Target, UPF0102 protein Hhal_2103 from Gammaproteobacteria: MMAPQTTRNDPRQRGQEAEERARAYLEGQGLQTLARNFRTRRGEIDLIMADGGVTVFVEVRRRSHPGYGGATASVDRRKRQRLSRAASAWLARHPGWARFDVVATDGHEVHWVRDAFREES

Starting nanobody (VHH): DVQLVESGGGLVQAGGSLRLSCAASGFTLSDSNVYWGRQAPGKGREWVSGILWGDNIIAYAKSVKGRFTISRDNAKNTLYLQMNNLKPEDTALYYCARPLGGFYPHAYWGQGTQVTVSS

Folding the sequences together gives this model.
Amino acid sequence: MMAPQTTRNDPRQRGQEAEERARAYLEGQGLQTLARNFRTRRGEIDLIMADGGVTVFVEVRRRSHPGYGGATASVDRRKRQRLSRAASAWLARHPGWARFDVVATDGHEVHWVRDAFREES
Amino acid sequence: DVQLVESGGGLVQAGGSLRLSCAASGFTLSDSNVYWGRQAPGKGREWVSGILWGDNIIAYAKSVKGRFTISRDNAKNTLYLQMNNLKPEDTALYYCARPLGGFYPHAYWGQGTQVTVSS
Repeated sequence: MMAPQTTRNDPRQRGQEAEERARAYLEGQGLQTLARNFRTRRGEIDLIMADGGVTVFVEVRRRSHPGYGGATASVDRRKRQRLSRAASAWLARHPGWARFDVVATDGHEVHWVRDAFREES
Repeated sequence: DVQLVESGGGLVQAGGSLRLSCAASGFTLSDSNVYWGRQAPGKGREWVSGILWGDNIIAYAKSVKGRFTISRDNAKNTLYLQMNNLKPEDTALYYCARPLGGFYPHAYWGQGTQVTVSS
């Protein structure tokens, strides 16, 4: 049974499309999907992937202006704290080396920023 | 700049205990992921324990869970590893690490402190 088609104006549908595009891109680069939309009370992770024994927490971003790449690398301090809480919950049960990546997509191109998590000095 | 200095290693009999310290400078421990790792001769770096992203979420490798305790003193900017019920297979160079975005081994590492556990 085919799923019903939704319009491109549906924000939930656009978010799911971006996430699937990011996931498929990363698997094409050799990463393995461990989880999607991992949620806790205080935060959520869009994708959790494995890269050669390293756990990769992925933030997926949609872009409305595809020529502006600088925003794809940044994650503000409050967002980092929320992501850290969700990531820590995962690592409590699946301990090991880990990193944060960002994947941004405009529906056509994928920009993968490894180690995108900027620390406050 | 960033510096990590480990201490507290030594020779200990199996079943014994040691407490390792890691004094950090050039960054605030509570603002970073911080890990203990170890490396036995001829082997790769093994992840041991970590405190993740300022939330005091603590994780341990399966091989040390229940025996090792990680902690942090923010006032002293110092990371600790209490190691109890030590086994010969715990023999290794122990080091603390602050990952650089998660690419390993491209973290800031200390020089390490040797732990040797005899039978």

The site on the target had a helical side running from Gln81 to Ala92, with Arg42 nearby, and a group of strand residues comprising Val54, Phe57 and Trp97 to Phe100. Beside these lay a largely acidic tail, Asp115 to Ser121.

All the structures and binding effects described here were computed, so however plausible they look, none is a measurement. Numbering is sequential along each chain and follows no antibody scheme. Mutations are always in the nanobody, and each variant was built on, and compared with, the best design so far. The starting design could not be placed reliably on the target.

Tyr35Met in CDR1 with Pro99Tyr in CDR3 ranked worse than the start. The pair traded an aromatic ring for a flexible chain and replaced a backbone-constraining proline, but neither design had a dependable binding mode from which to explain the drop.

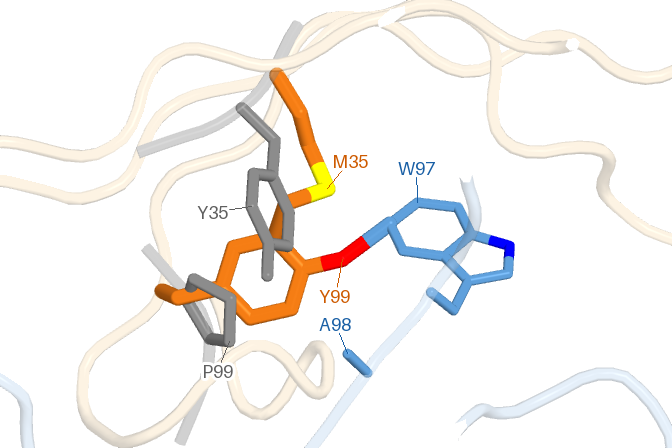
Tyr35Met and Pro99Tyr near target Trp97 and Ala98, with old side chains in gray, new ones in orange and target residues in blue. In every panel, a dashed line is a polar contact in that particular model; the text counts only contacts that most of the models share.

Asp55Trp in CDR2 left predicted binding unchanged. With a large aromatic group in place of the small acid, the nanobody's position remained uncertain.

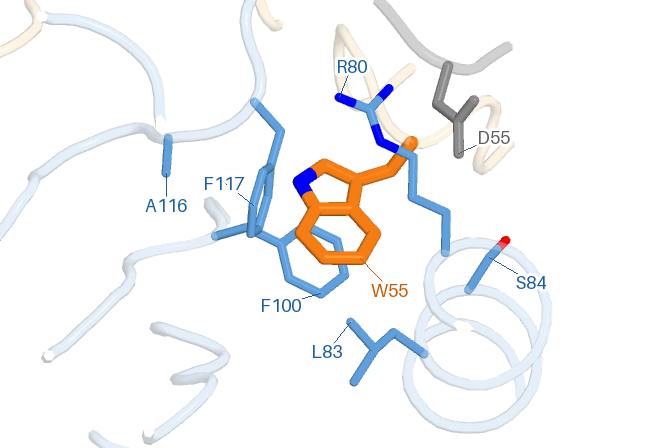
Asp55Trp, with the old binder laid onto the new pose, near target Arg80, Leu83, Ser84, Phe100 and Phe117.

Gly102Gln in CDR3 scored level with the start. Adding a polar side chain here produced no well-defined complex.

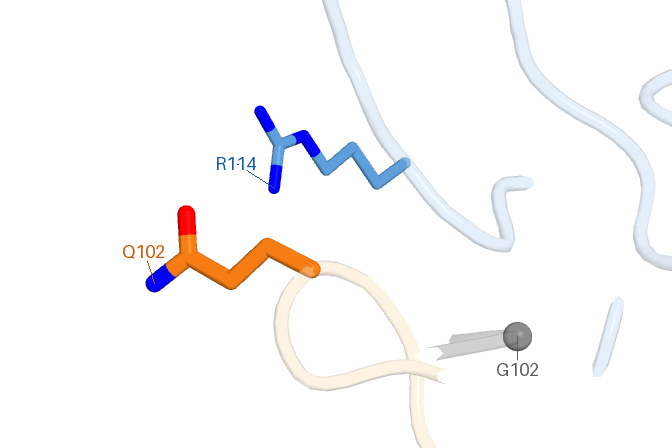
Gly102Gln near target Arg114, with the old binder laid onto the new pose.

Tyr35Val ranked about the same as the start. This CDR1 side chain became small and branched, and there were still no trustworthy contacts to interpret.

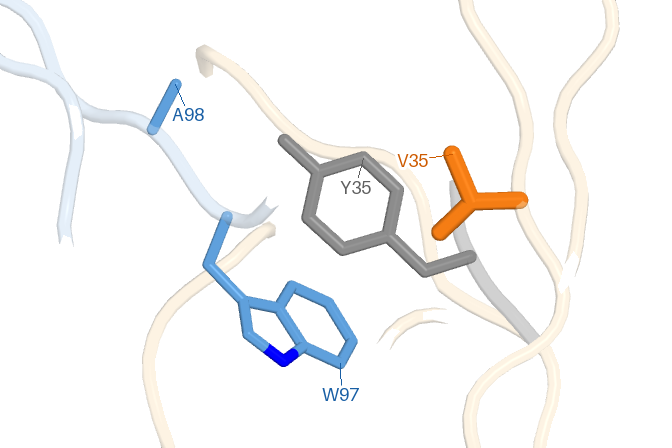
Tyr35Val near target Trp97 and Ala98.

Ala59Leu in CDR2 with Gly102Leu in CDR3 was predicted to bind far more tightly and became the best design so far. The nanobody now had a definite position. Its Leu59 rested on Leu91 and Ala92 of the target helix, while Leu102 lay against target Phe57, Ala98, Arg99 and Phe100. Leucines can cover nonpolar surface that alanine and glycine cannot reach, which probably explains the gain, although this variant did not separate their contributions.

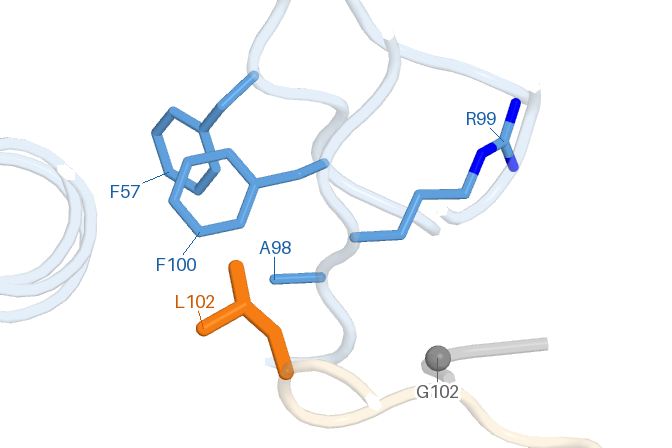
Gly102Leu with target Phe57, Ala98, Arg99 and Phe100, the old binder laid onto the new pose.

Arg98Asn, at the base of CDR3, scored far below that double-leucine design. The arginine had only grazed target Ser121, yet without it the complex lost its defined arrangement. So slight a contact does not explain the loss. The arginine may have supported the loop's shape, or offered a favorable charge near the acidic tail.

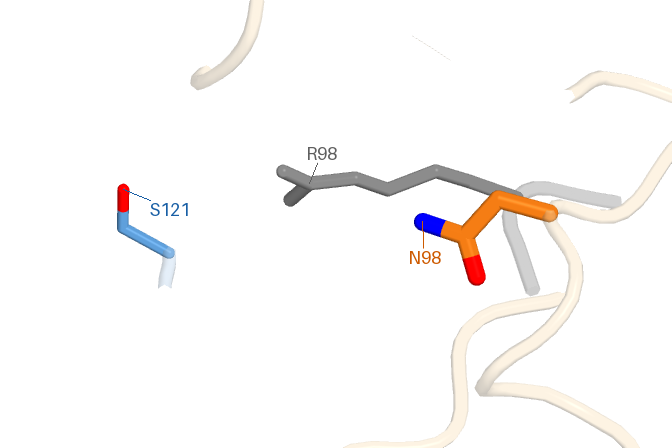
Arg98Asn near target Ser121, with the variant laid onto the earlier design's pose.

Gly54Asp in CDR2 with Pro105Phe in CDR3 ranked far worse. Where glycine had brushed target Gln81, Asp54 formed a salt bridge with target Arg85, but the nanobody's Asp55 lost its own bridge to that residue. Phe105 lay on target Trp97, as the proline had. Elsewhere in CDR3, Phe103 reached target Phe100, while Leu100 and Leu102 lost contact with target Arg118 and Ala98, respectively. Competition between neighboring acids or a disturbed CDR3 could each have been responsible.

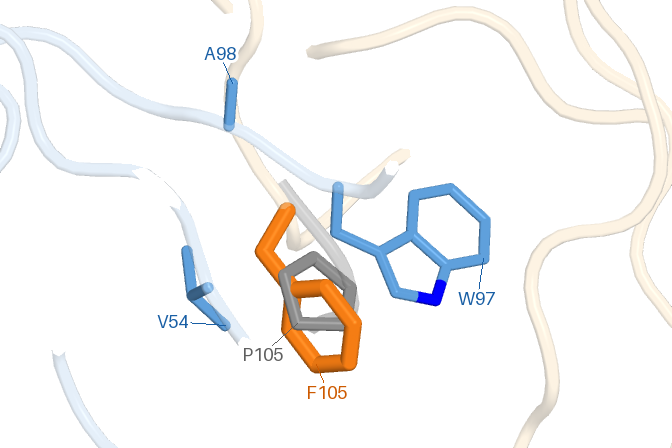
Pro105Phe with target Val54, Trp97 and Ala98.

Ser32Tyr in CDR1 improved predicted binding and was carried forward. Serine had scarcely reached target Glu119, whereas the longer tyrosine packed against it, plausibly covering more of the tail. The nanobody's framework Arg45 also gained a backbone hydrogen bond with target Trp97.

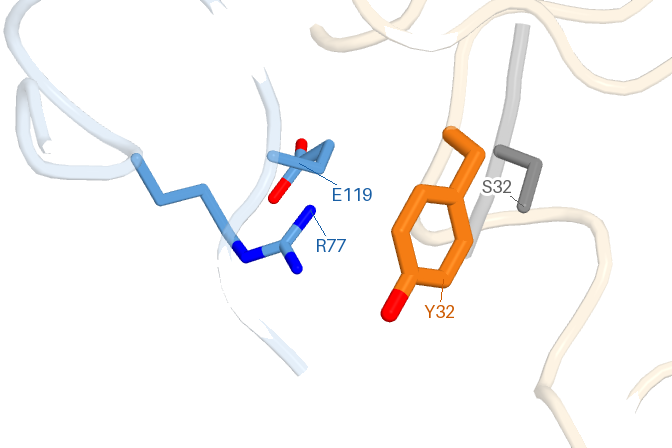
Ser32Tyr with target Arg77 and Glu119.

Gly54Ile in CDR2 with Tyr104Ser in CDR3 scored above the Tyr32 design, and both mutations were kept. Ile54 turned a marginal contact into packing along Gln81, Ser84 and Arg85 of the target helix. Tyr104 had lain against target Val54, Ala98, Arg99 and Asp115 and hydrogen bonded to Arg99. Ser104 instead made a backbone-to-backbone hydrogen bond with target Ala98 and a hydrogen bond to Asp115, so the smaller residue may have let CDR3 approach the strand more closely.

Nanobody Arg45 switched from hydrogen bonding to packing at target Trp97, Trp53 and Leu102 reached target Ser121 and Ala87, respectively, and Tyr32 eased away from target Glu119. Neither mutation can be credited alone.

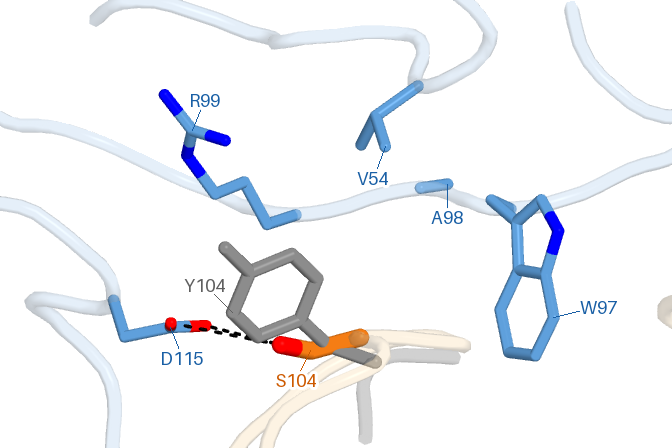
Tyr104Ser with target Val54, Trp97, Ala98, Arg99 and Asp115.

With Arg98Lys, predicted binding was essentially unchanged, and arginine stayed. Neither residue held a persistent target contact. Nanobody Tyr32 regained target Glu119 as Trp53 lost target Ser121. Set beside the asparagine result, this suggests that a long, positively charged side chain served some indirect purpose here.

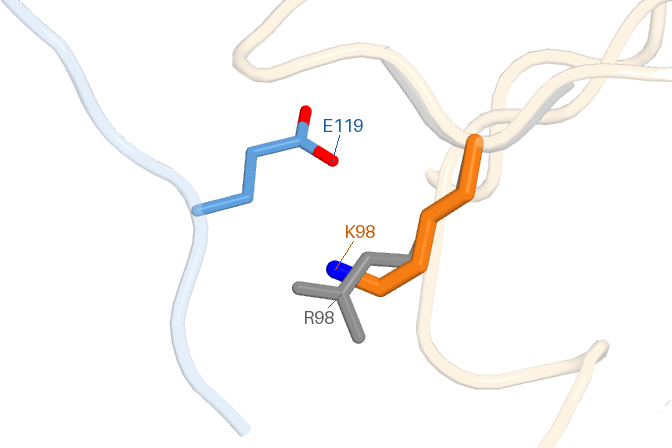
Arg98Lys near target Glu119.

Asp55Gln with Ser104Asp was predicted to bind more weakly. Asp55 had formed salt bridges with target Arg42 and Arg85, which neutral glutamine only skimmed. Asp104 kept the backbone bond to target Ala98 but put a negative charge beside target Asp115, formerly serine's hydrogen-bond partner. Some packing on target Trp97, Ser121 and Ala87 also disappeared. Both charge changes looked unfavorable, though their shares could not be separated.

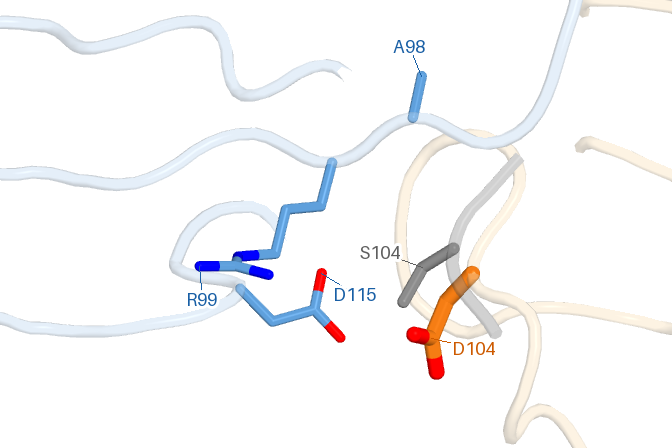
Ser104Asp with target Ala98, Arg99 and Asp115.

Tyr32Arg with Asp55Ser ranked alongside the best design so far and was not kept. Arg32 packed against target Glu119 and Ser121, which tyrosine had only brushed, and hydrogen bonded to the backbone of Glu120. Ser55 exchanged the salt bridges for a hydrogen bond to target Ser88, while its CDR2 neighbors Trp53 and Ile54 lost some packing. Gains at the tail may have offset losses at the helix, or the bridges may have mattered little.

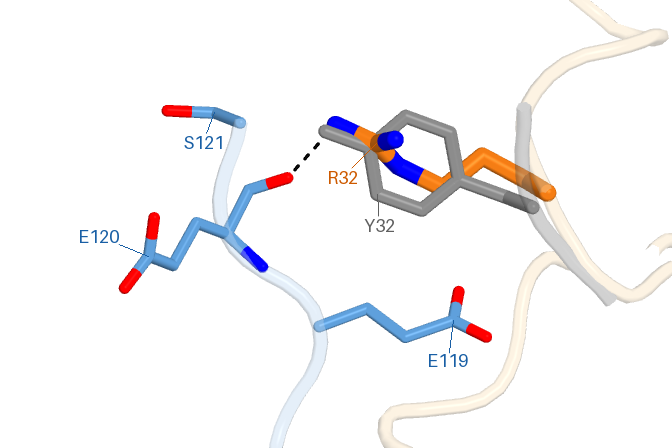
Tyr32Arg with target Glu119, Glu120 and Ser121.

Tyr32Ser with Ile57Val in CDR2 made no clear difference to predicted binding, so neither was adopted. Ser32 had no lasting contact, Val57 sat more closely on target Ser88 than isoleucine had, and nanobody Trp53 lost target Ser121. Tyrosine's earlier advantage may have faded once its packing loosened, unless valine compensated for its removal.

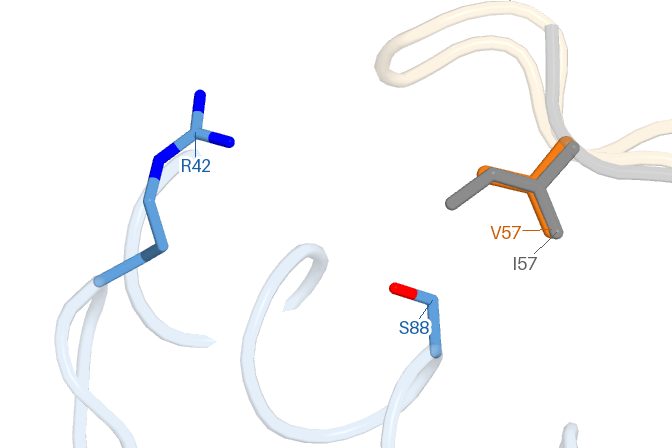
Ile57Val with target Arg42 and Ser88.

Asp31Glu in CDR1 scored about level with the best design so far. The longer acid gave up aspartate's backbone hydrogen bond with target Ser121 and found no stable replacement, suggesting that this bond at the end of the target chain was worth little.

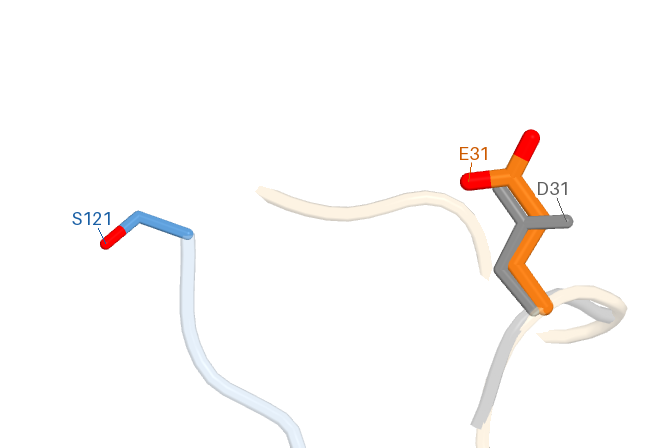
Asp31Glu near target Ser121.

Arg98Tyr with Leu102Phe greatly reduced predicted binding. Position 98 still had no steady partner. Phe102 reached target Ser84 and Leu91 but lost leucine's contact with Phe100. Nanobody Phe103 gained target Leu91 and Trp97, while Arg45 came off that tryptophan. The larger ring may have fitted poorly, but given the asparagine result, losing the basic residue at 98 could also account for the drop.

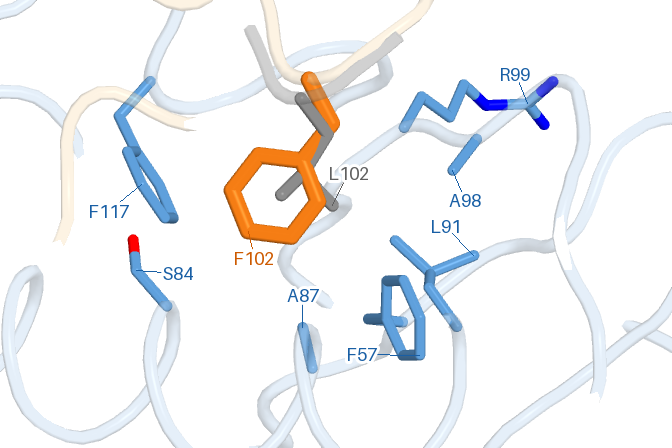
Leu102Phe with target Phe57, Ser84, Ala87, Leu91, Ala98, Arg99 and Phe117.

Asp31Ser ranked about the same, and aspartate remained. The hydrogen bond with target Ser121 disappeared, as did nanobody Trp53's packing there, while Tyr32 settled against target Glu119. Position 31 apparently needed neither that bond nor its charge.

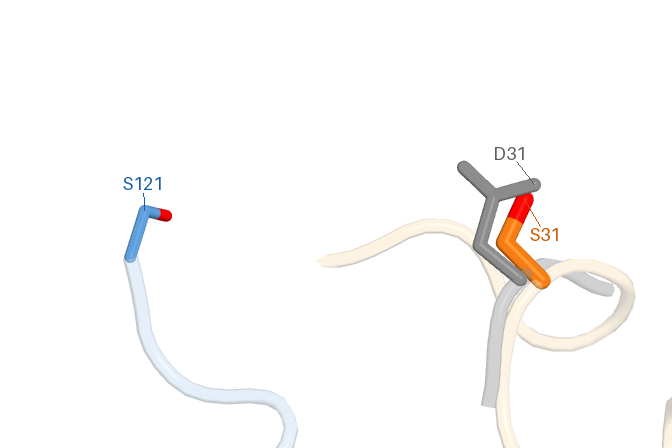
Asp31Ser near target Ser121.

Ser104Ile with Pro105Val was predicted to bind far more weakly. Serine's hydrogen bonds to target Ala98 and Asp115 vanished, along with proline's packing on target Val54 and Trp97, and neither replacement kept a steady contact. The nanobody shifted, its Arg45 and Leu100 leaving target Trp97 and Arg118. Adjacent beta-branched residues may have been unable to adopt the loop shape that fitted the strand.

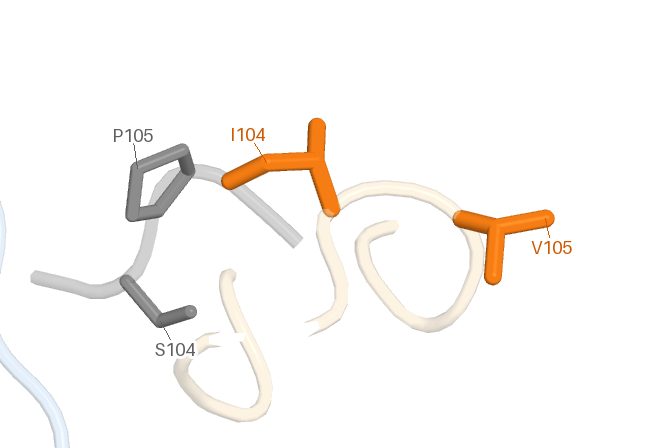
Ser104Ile and Pro105Val, with the old binder laid onto the new pose and no target residue close enough to draw.

Leu59Val with Phe103Val scored far below the best design so far. Val59 still met target Leu91 and Ala92 and added Pro95, while Val103 retained the backbone bond to target Ala98 and touched Trp97. CDR3 gained other contacts, including a salt bridge from Arg98 to target Glu119. However, nanobody Arg45, Trp47 and Trp53 lost their packing on target Trp97, Gly96 and Gln81, respectively. The contacts give no clear explanation for so large a loss, though smaller side chains may have filled the interface or supported the loops less well.

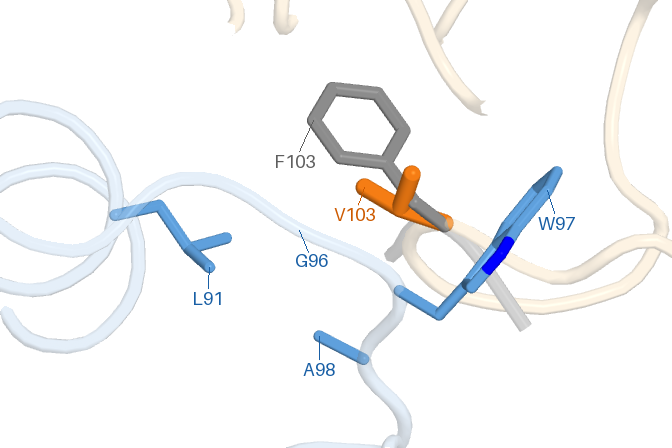
Phe103Val with target Leu91, Gly96, Trp97 and Ala98.

Leu102Gly left predicted binding about where it was, and leucine was retained. Its packing on target Phe57, Ala87 and Ala98 to Phe100 gave way to a backbone hydrogen bond with target Glu119. Nanobody Asp31 and Tyr32 gained hydrogen bonds to the tail, while Asp55 lost its bridge to target Arg85. The tail contacts may have compensated. Leu102 was evidently dispensable in this background, which hints that Leu59 contributed substantially when the two arrived together.

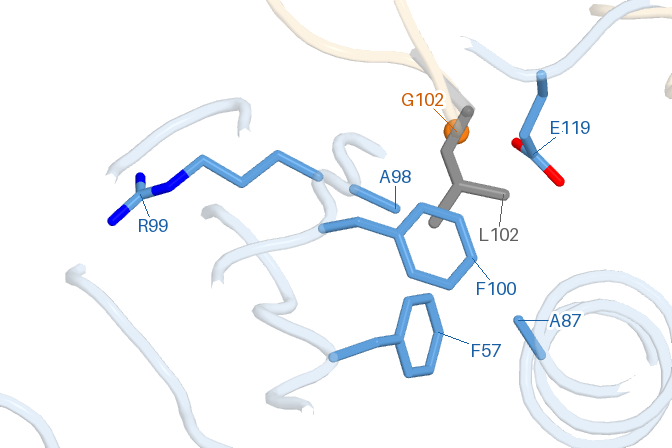
Leu102Gly with target Phe57, Ala87, Ala98, Arg99, Phe100 and Glu119.

The best design overall carried Ser32Tyr, Gly54Ile, Ala59Leu, Gly102Leu and Tyr104Ser, had a confidently modelled interface, and ranked far better than the start: DVQLVESGGGLVQAGGSLRLSCAASGFTLSDYNVYWGRQAPGKGREWVSGILWIDNIILYAKSVKGRFTISRDNAKNTLYLQMNNLKPEDTALYYCARPLGLFSPHAYWGQGTQVTVSS

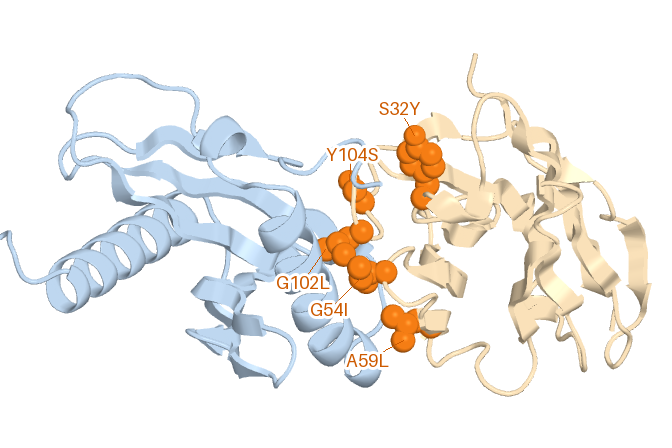
The whole final complex, with the target in pale blue, the binder in pale orange and side chains that differ from the start as orange spheres.

For this target, the predictions favor a binder that covers the helix with nonpolar side chains and pairs its CDR3 backbone with the strand at target Ala98. On the helix, that meant nanobody Leu52, Trp53, Ile54 and Leu59, with Asp55 offering a complementary but replaceable charge to target Arg42 and Arg85. At the strand, it meant Phe103, a small, neutral hydrogen-bonding residue at 104, and Pro105, which joined nanobody Tyr35, Arg45, Trp47 and Trp109 around target Trp97. Position 98 favored arginine or lysine despite making little contact. Position 102 accepted leucine or, with the rest of the interface in place, glycine, and the tail-facing positions 31 and 32 were by then tolerant too.

The predictions argue against removing the long basic residue at 98. With less certainty, since these mutations were tested in pairs, they also disfavor an acid at 54 or 104, replacing Pro105, enlarging 102 to phenylalanine, and shrinking Leu59 and Phe103 together.